# Reshaping a nanobody against an AAA family ATPase

The target is an AAA family ATPase from Bacillota, possibly a single domain of the full protein. The site is a largely acidic surface formed by helices, a loop and a neighboring strand.

Target sequence: MIERPLYLDKIMPFVDTPFVKILTGVRRCGKSTILKMIIKKLREEKHVDDEQILSYRFDSMEYEDMTTKELYLEIKSKILQPKKTYLFLDEIQEIEGWEKVVNTLASDFDVDIYI

Starting nanobody (VHH): EVQLQASGGGLVQAGGSLRLSCAASRSISSFLSMGWYRQAPGKQRELVASIFASGRIYYPDSVKGRFAISRDNAENTVYLQMNSLKPEDTAVYYCNTRDNADTEFWGQGTQVTVSS

Numbering runs sequentially along each chain rather than by an antibody scheme. At the start, the binder's CDR2 loop lies over the target from Glu62 to Lys78, CDR1 touches target Tyr56 and Glu62, and CDR3 meets the strand at target Ser55.

Every structure here is modeled, and every verdict on binding is a prediction from a computed score, not a measurement. Each variant is made from the incumbent, the best design so far, and compared with it. All swaps are in the binder.

## Asn100Pro

With Asn100Pro in CDR3, predicted binding is weaker. Asparagine rests against target Leu54 and hydrogen-bonds to Lys78. Proline keeps the backbone bond to target Ser55 but gives up those other contacts with nothing in return, which probably explains the decline.

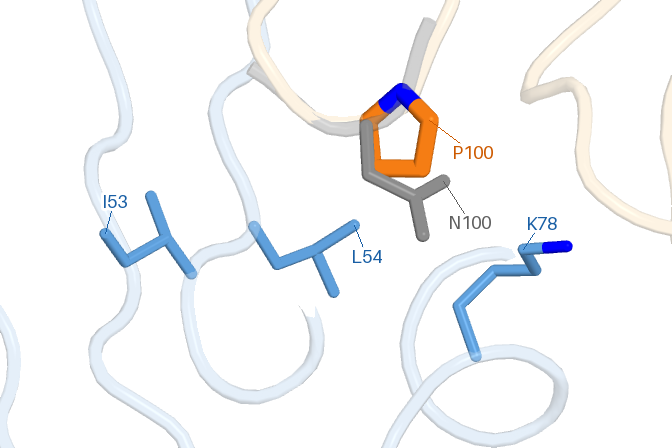
Asn100Pro, with the old side chain in gray, the new one in orange, and target Ile53, Leu54 and Lys78 in blue. Here and below, any dashes link polar atoms that lie close in one sampled model; the text counts only contacts that most of the models share.

## Leu32Glu and Ser50Ala

Leu32Glu with Ser50Ala is far inferior by the score. In the incumbent, Leu32 lies against target Tyr56, and Ser50 hydrogen-bonds to target Glu62. The variant cannot be placed reliably. Putting a charge into a nonpolar contact could be costly, as could removing the hydroxyl.

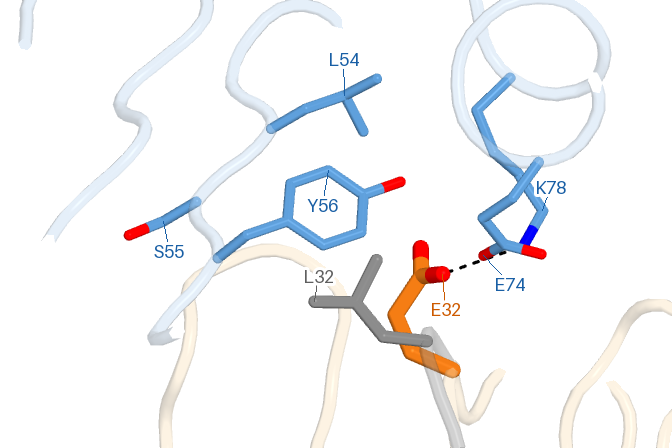
Leu32Glu near target Leu54, Tyr56 and Lys78.

## Phe31Met, Ser33Pro, Phe52Trp and Ser54Asp

Together, Phe31Met, Ser33Pro, Phe52Trp and Ser54Asp have a strongly negative predicted effect. Binder Phe31 is peripheral, but Ser33 and Ser54 hydrogen-bond to target Glu62 and Glu74 respectively, while Phe52 covers those glutamates plus target Tyr63 and Met66. No trustworthy complex emerges, so repulsion between the new aspartate and Glu74 is only one possible cause.

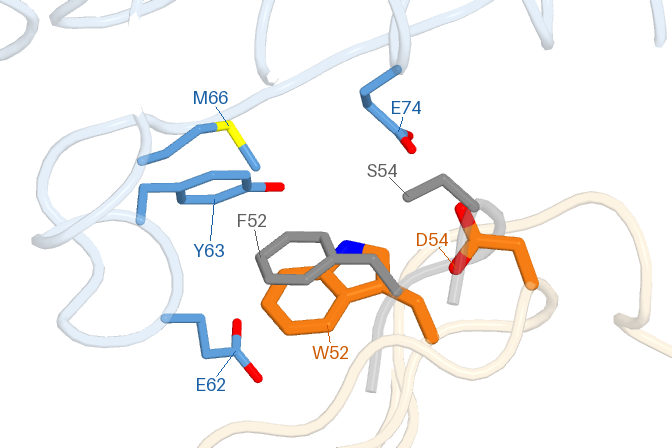
Phe52Trp and Ser54Asp with target Glu62, Tyr63, Met66 and Glu74.

## Ala53Ser, Tyr58Phe, Asp99Gly and Asn100Phe

Ala53Ser, Tyr58Phe, Asp99Gly and Asn100Phe leave predicted binding about level. Binder position 53 still bonds to target Glu74, Phe58 keeps tyrosine's partners, and position 99 has no steady contact either way. Phe100 exchanges hydrogen bonds for broader packing around target Leu54, while binder Ala101 settles against target Asp50 and Ile53. Gains and losses may cancel, and the incumbent stays.

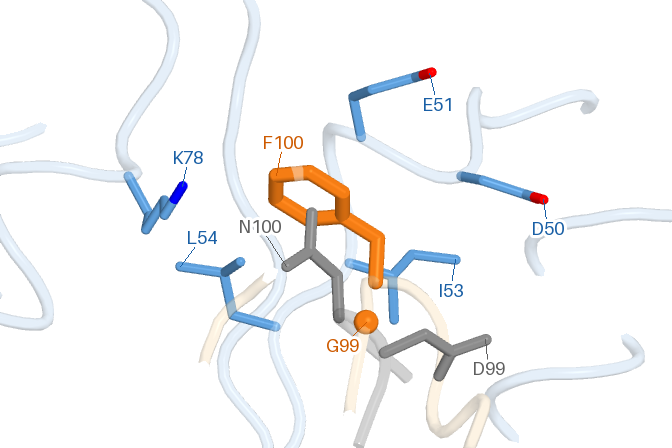
Asn100Phe and Asp99Gly with target Asp50, Glu51, Ile53, Leu54 and Lys78.

## Ser33Asp and Tyr58Asp

The predicted effect of Ser33Asp with Tyr58Asp is roughly neutral, and neither is kept. Both aspartates only graze target Glu62. That glutamate loses its hydrogen bonds from binder Ser33 and Ser50, and packing by binder Tyr58 and Leu47 disappears. The contacts do not explain why this costs so little.

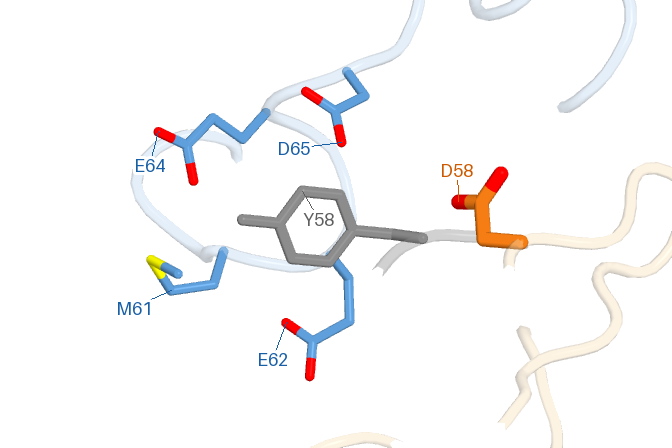
Tyr58Asp beside target Met61, Glu62, Glu64 and Asp65.

## Ser30Asp, Tyr58Lys, Arg98Tyr and Asn100Ile

Combining Ser30Asp, Tyr58Lys, Arg98Tyr and Asn100Ile makes predicted binding much weaker. Binder Ser30 hardly reaches the target, but the other swaps remove a ring lying on target Met61, a salt bridge to Glu62 and an amide beside the strand. Any of these might matter, and the variant's placement is too uncertain to show new contacts.

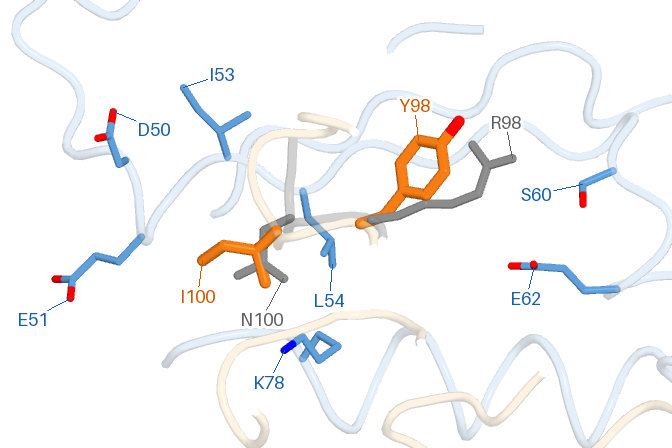
Asn100Ile and Arg98Tyr laid onto the earlier design's pose, with target Leu54, Ser60, Glu62 and Lys78.

## Ala101Leu

Ala101Leu is superior by the score and becomes the incumbent. The CDR3 alanine only brushes the target, whereas leucine reaches target Asp50 and Ile53. Neighboring binder Asn100 leaves target Leu54 and Lys78 and bonds to the backbone of Asp50 and Ile53. Because the swap stands alone, the gain belongs to it. The longer nonpolar side chain probably seats the loop more snugly along the strand.

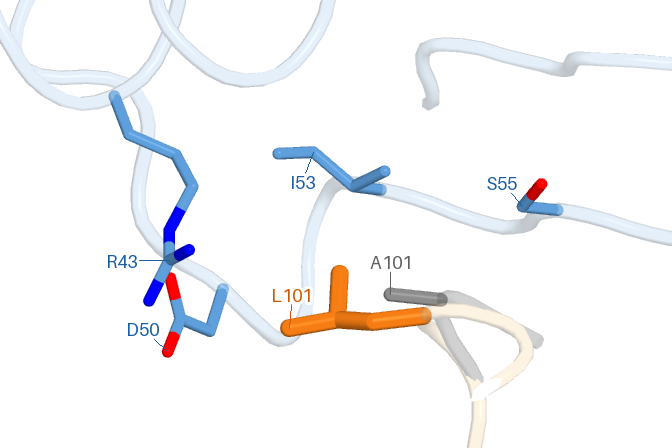
Ala101Leu among target Arg43, Asp50, Ile53 and Ser55.

## Phe52Lys and Arg98Asn

Phe52Lys with Arg98Asn scores about even with the incumbent, which stays. The salt bridge to target Glu62 passes from binder Arg98 to Lys52, which also touches target Tyr63 and Glu74 but misses Met66. Hydrogen bonds from binder Ser33 and Arg56 are lost too. One positive charge may be standing in for another.

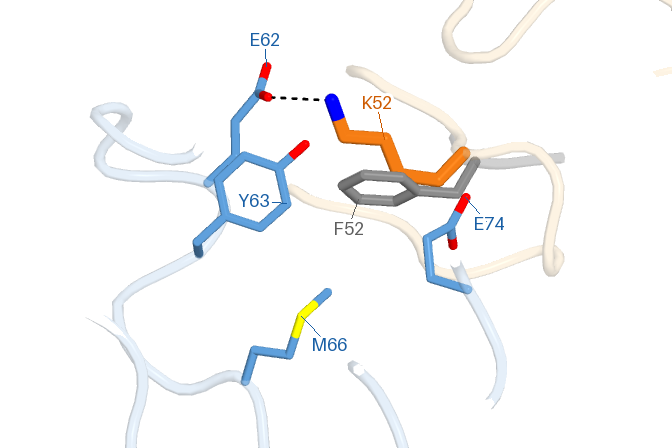
Phe52Lys with target Glu62, Tyr63, Met66 and Glu74.

## Ser50Ala, Phe52Trp, Ala53Met and Ser54Asn

For the CDR2 swaps Ser50Ala, Phe52Trp, Ala53Met and Ser54Asn, the predicted effect is large and negative. Ala50 cannot keep serine's hydrogen bond to target Glu62, and Trp52 loses touch with target Met66 and Glu74. The backbone bonds from binder positions 53 and 54 to Glu74 vanish, although the Asn54 side chain bonds there. The added bulk plausibly pushes the loop off the helix.

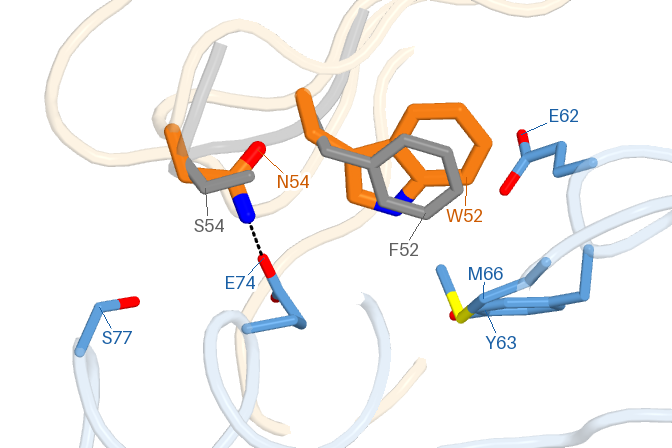
Phe52Trp and Ser54Asn near target Glu62, Tyr63, Glu74 and Ser77.

## Phe31Gln and Leu101Lys

After Phe31Gln and Leu101Lys, predicted binding is far weaker. Gln31 gains hydrogen bonds to target Ser77 and Lys78. Lys101 still touches target Ile53 and forms a salt bridge with Asp50, but sits close to the target's positive Arg43. Meanwhile, binder Leu32 loses its packing and Ser33 its hydrogen bond. Repulsion, a disturbed CDR1 or both may outweigh the new polar contacts.

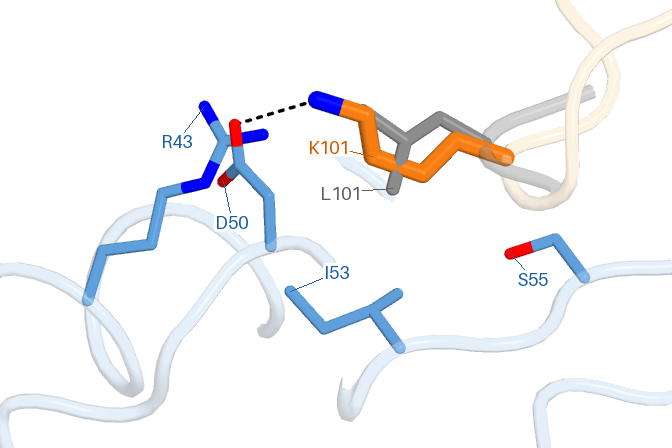
Leu101Lys with target Arg43, Asp50, Ile53 and Ser55.

## Leu32Ile, Ser33Lys, Ser54Ala and Tyr58Phe

Leu32Ile, Ser33Lys, Ser54Ala and Tyr58Phe give stronger predicted binding, and all join Leu101 in the incumbent. Ile32 keeps leucine's partners, and Phe58 lies on target Met61 and Glu62. Lys33 takes over the Glu62 salt bridge from binder Arg98. Ala54 gives up a side-chain hydrogen bond to target Glu74 but keeps its backbone bond, and the backbones of binder Gly55 and Arg56 join in.

Backbone NH groups suit a carboxylate, so a closer wrap around Glu74 may help, though no single swap can be credited.

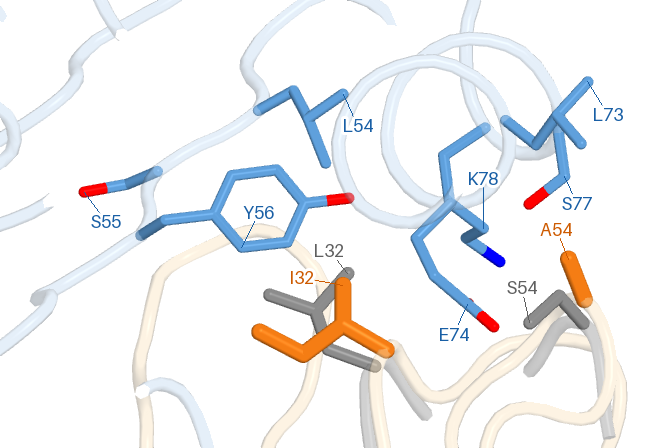
Leu32Ile and Ser54Ala with target Tyr56, Glu74, Ser77 and Lys78.

## Ser29Asp and Asn100Trp

Ser29Asp plus Asn100Trp proves inferior by the score. Binder position 29 keeps its backbone bond to target Lys78, but Ser30 loses its own. Trp100 stays bonded to target Asp50 and Ser55 while releasing Ile53, and binder Leu101 slips off Asp50. The large ring may fit the strand less well, even though binder Asp102 now reaches target Arg57.

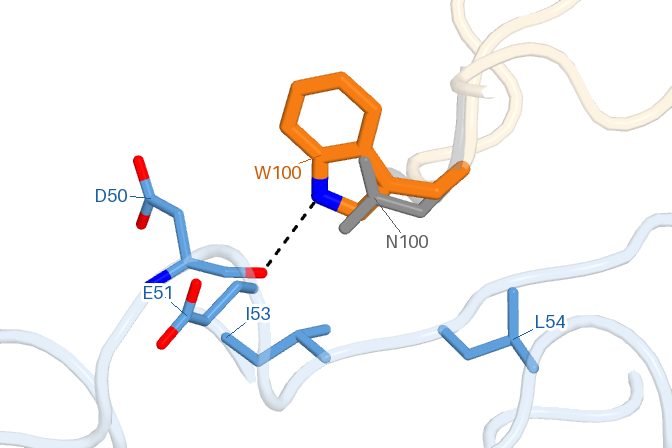
Asn100Trp beside target Asp50, Glu51, Ile53 and Leu54.

## Lys33Thr, Ala53Gly, Phe58Tyr and Asn100Phe

The variant carrying Lys33Thr, Ala53Gly, Phe58Tyr and Asn100Phe has much weaker predicted binding. Thr33 reduces the salt bridge with target Glu62 to a hydrogen bond, and Gly53 lacks the methyl that touches target Lys78. Phe100 leans on target Leu54 and Lys78 but drops asparagine's bonds to Asp50 and Ile53. These losses seem to outweigh a new hydrogen bond from Tyr58 to target Glu64. Asn100Phe also appears in a neutral variant, so context probably matters.

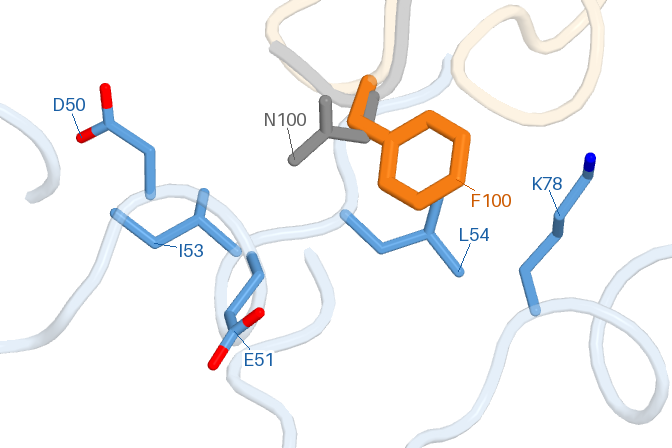
Asn100Phe with target Asp50, Ile53, Leu54 and Lys78.

## Ile32Phe, Lys33Tyr, Ala54His and Arg56Leu

Ile32Phe, Lys33Tyr, Ala54His and Arg56Leu produce a sharply negative predicted effect. Phe32 covers more of the strand, but Tyr33 and Leu56 give up salt bridges to target Glu62 and Glu70 respectively. His54 moves to target Ser77, and neither it nor Leu56 keeps a backbone bond to target Glu74. Extra packing apparently cannot replace the polar contacts on this acidic face.

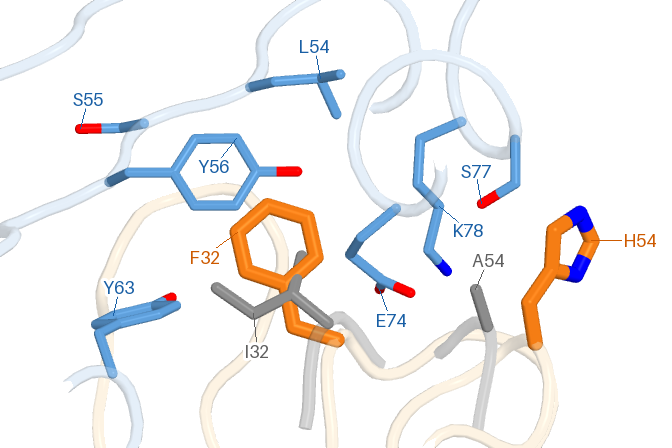
Ile32Phe and Ala54His near target Leu54, Tyr56, Glu74, Ser77 and Lys78.

## Phe31Leu

With Phe31Leu, predicted binding is essentially unchanged, so phenylalanine stays. Either side chain merely skims target Lys78, which likely explains the tolerance. Nearby, binder Ile32 trades contact with target Lys78 for Leu54.

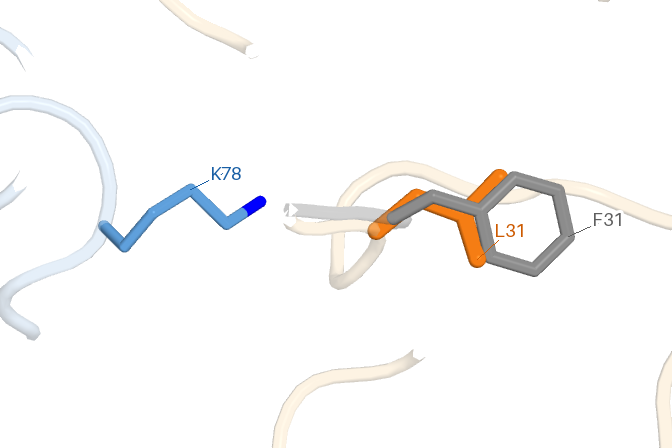
Phe31Leu beside target Lys78.

## Phe52Leu and Asp102Leu

Phe52Leu with Asp102Leu has a positive predicted effect, and both are kept. Leu52 holds target Tyr63 and Glu74 while releasing Glu62 and Met66. Leu102 extends aspartate's contact with target Ser55 to Tyr56. Binder Arg56 now bonds to the backbone of target Glu62 and Glu64, and the Glu62 salt bridge returns from binder Lys33 to Arg98. More nonpolar cover on the strand and less negative charge may help, but neither swap is tested alone.

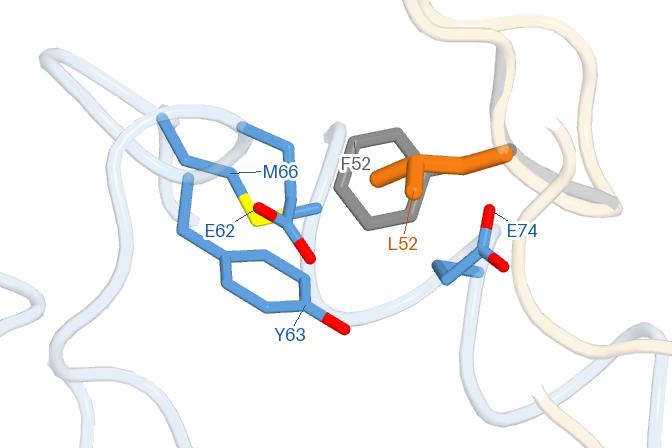
Phe52Leu with target Glu62, Tyr63, Met66 and Glu74.

## The resulting design

The best design overall carries Leu32Ile, Ser33Lys, Phe52Leu, Ser54Ala, Tyr58Phe, Ala101Leu and Asp102Leu. Its predicted binding is far stronger than the starting nanobody's, and its interface is modeled with confidence.

Final sequence: EVQLQASGGGLVQAGGSLRLSCAASRSISSFIKMGWYRQAPGKQRELVASILAAGRIFYPDSVKGRFAISRDNAENTVYLQMNSLKPEDTAVYYCNTRDNLLTEFWGQGTQVTVSS

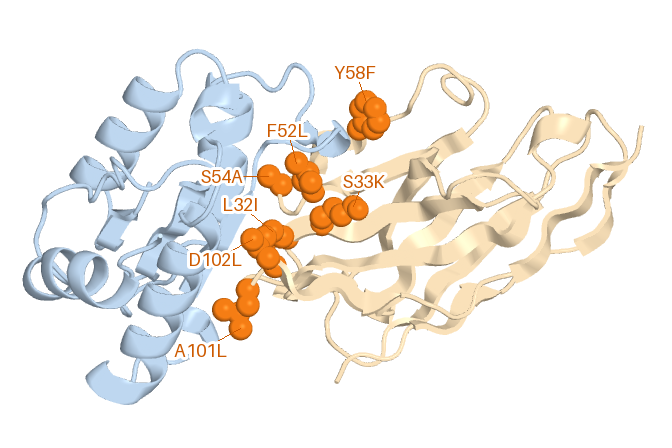
The whole final complex, with the target in pale blue, the binder in pale orange and side chains that differ from the start as orange spheres.

## What this target wants from a binder

Along the target strand, the predictions favor a CDR3 that combines hydrogen bonding with nonpolar cover. Binder Asn100 bonds to the target backbone, while leucines at 101 and 102 reach target Ile53 and Tyr56. Leu101 has the clearest support. From CDR1, an aliphatic residue at 32 also covers Tyr56.

On the acidic face, they favor small residues at binder positions 53 and 54, whose backbone can approach target Glu74, and Arg56 opposite target Glu70. A moderately sized side chain at binder 52 and an aromatic ring at 58 fit well, though both positions accept charged residues in neutral variants. Every incumbent offers target Glu62 a positive partner, from binder position 33 or 98.

The predictions disfavor proline at binder 100. With less certainty, because the swaps come in groups, they also disfavor tryptophan at 52 or 100, bulk at 53 and 54, glutamate at 32, lysine at 101 and the loss of Arg56.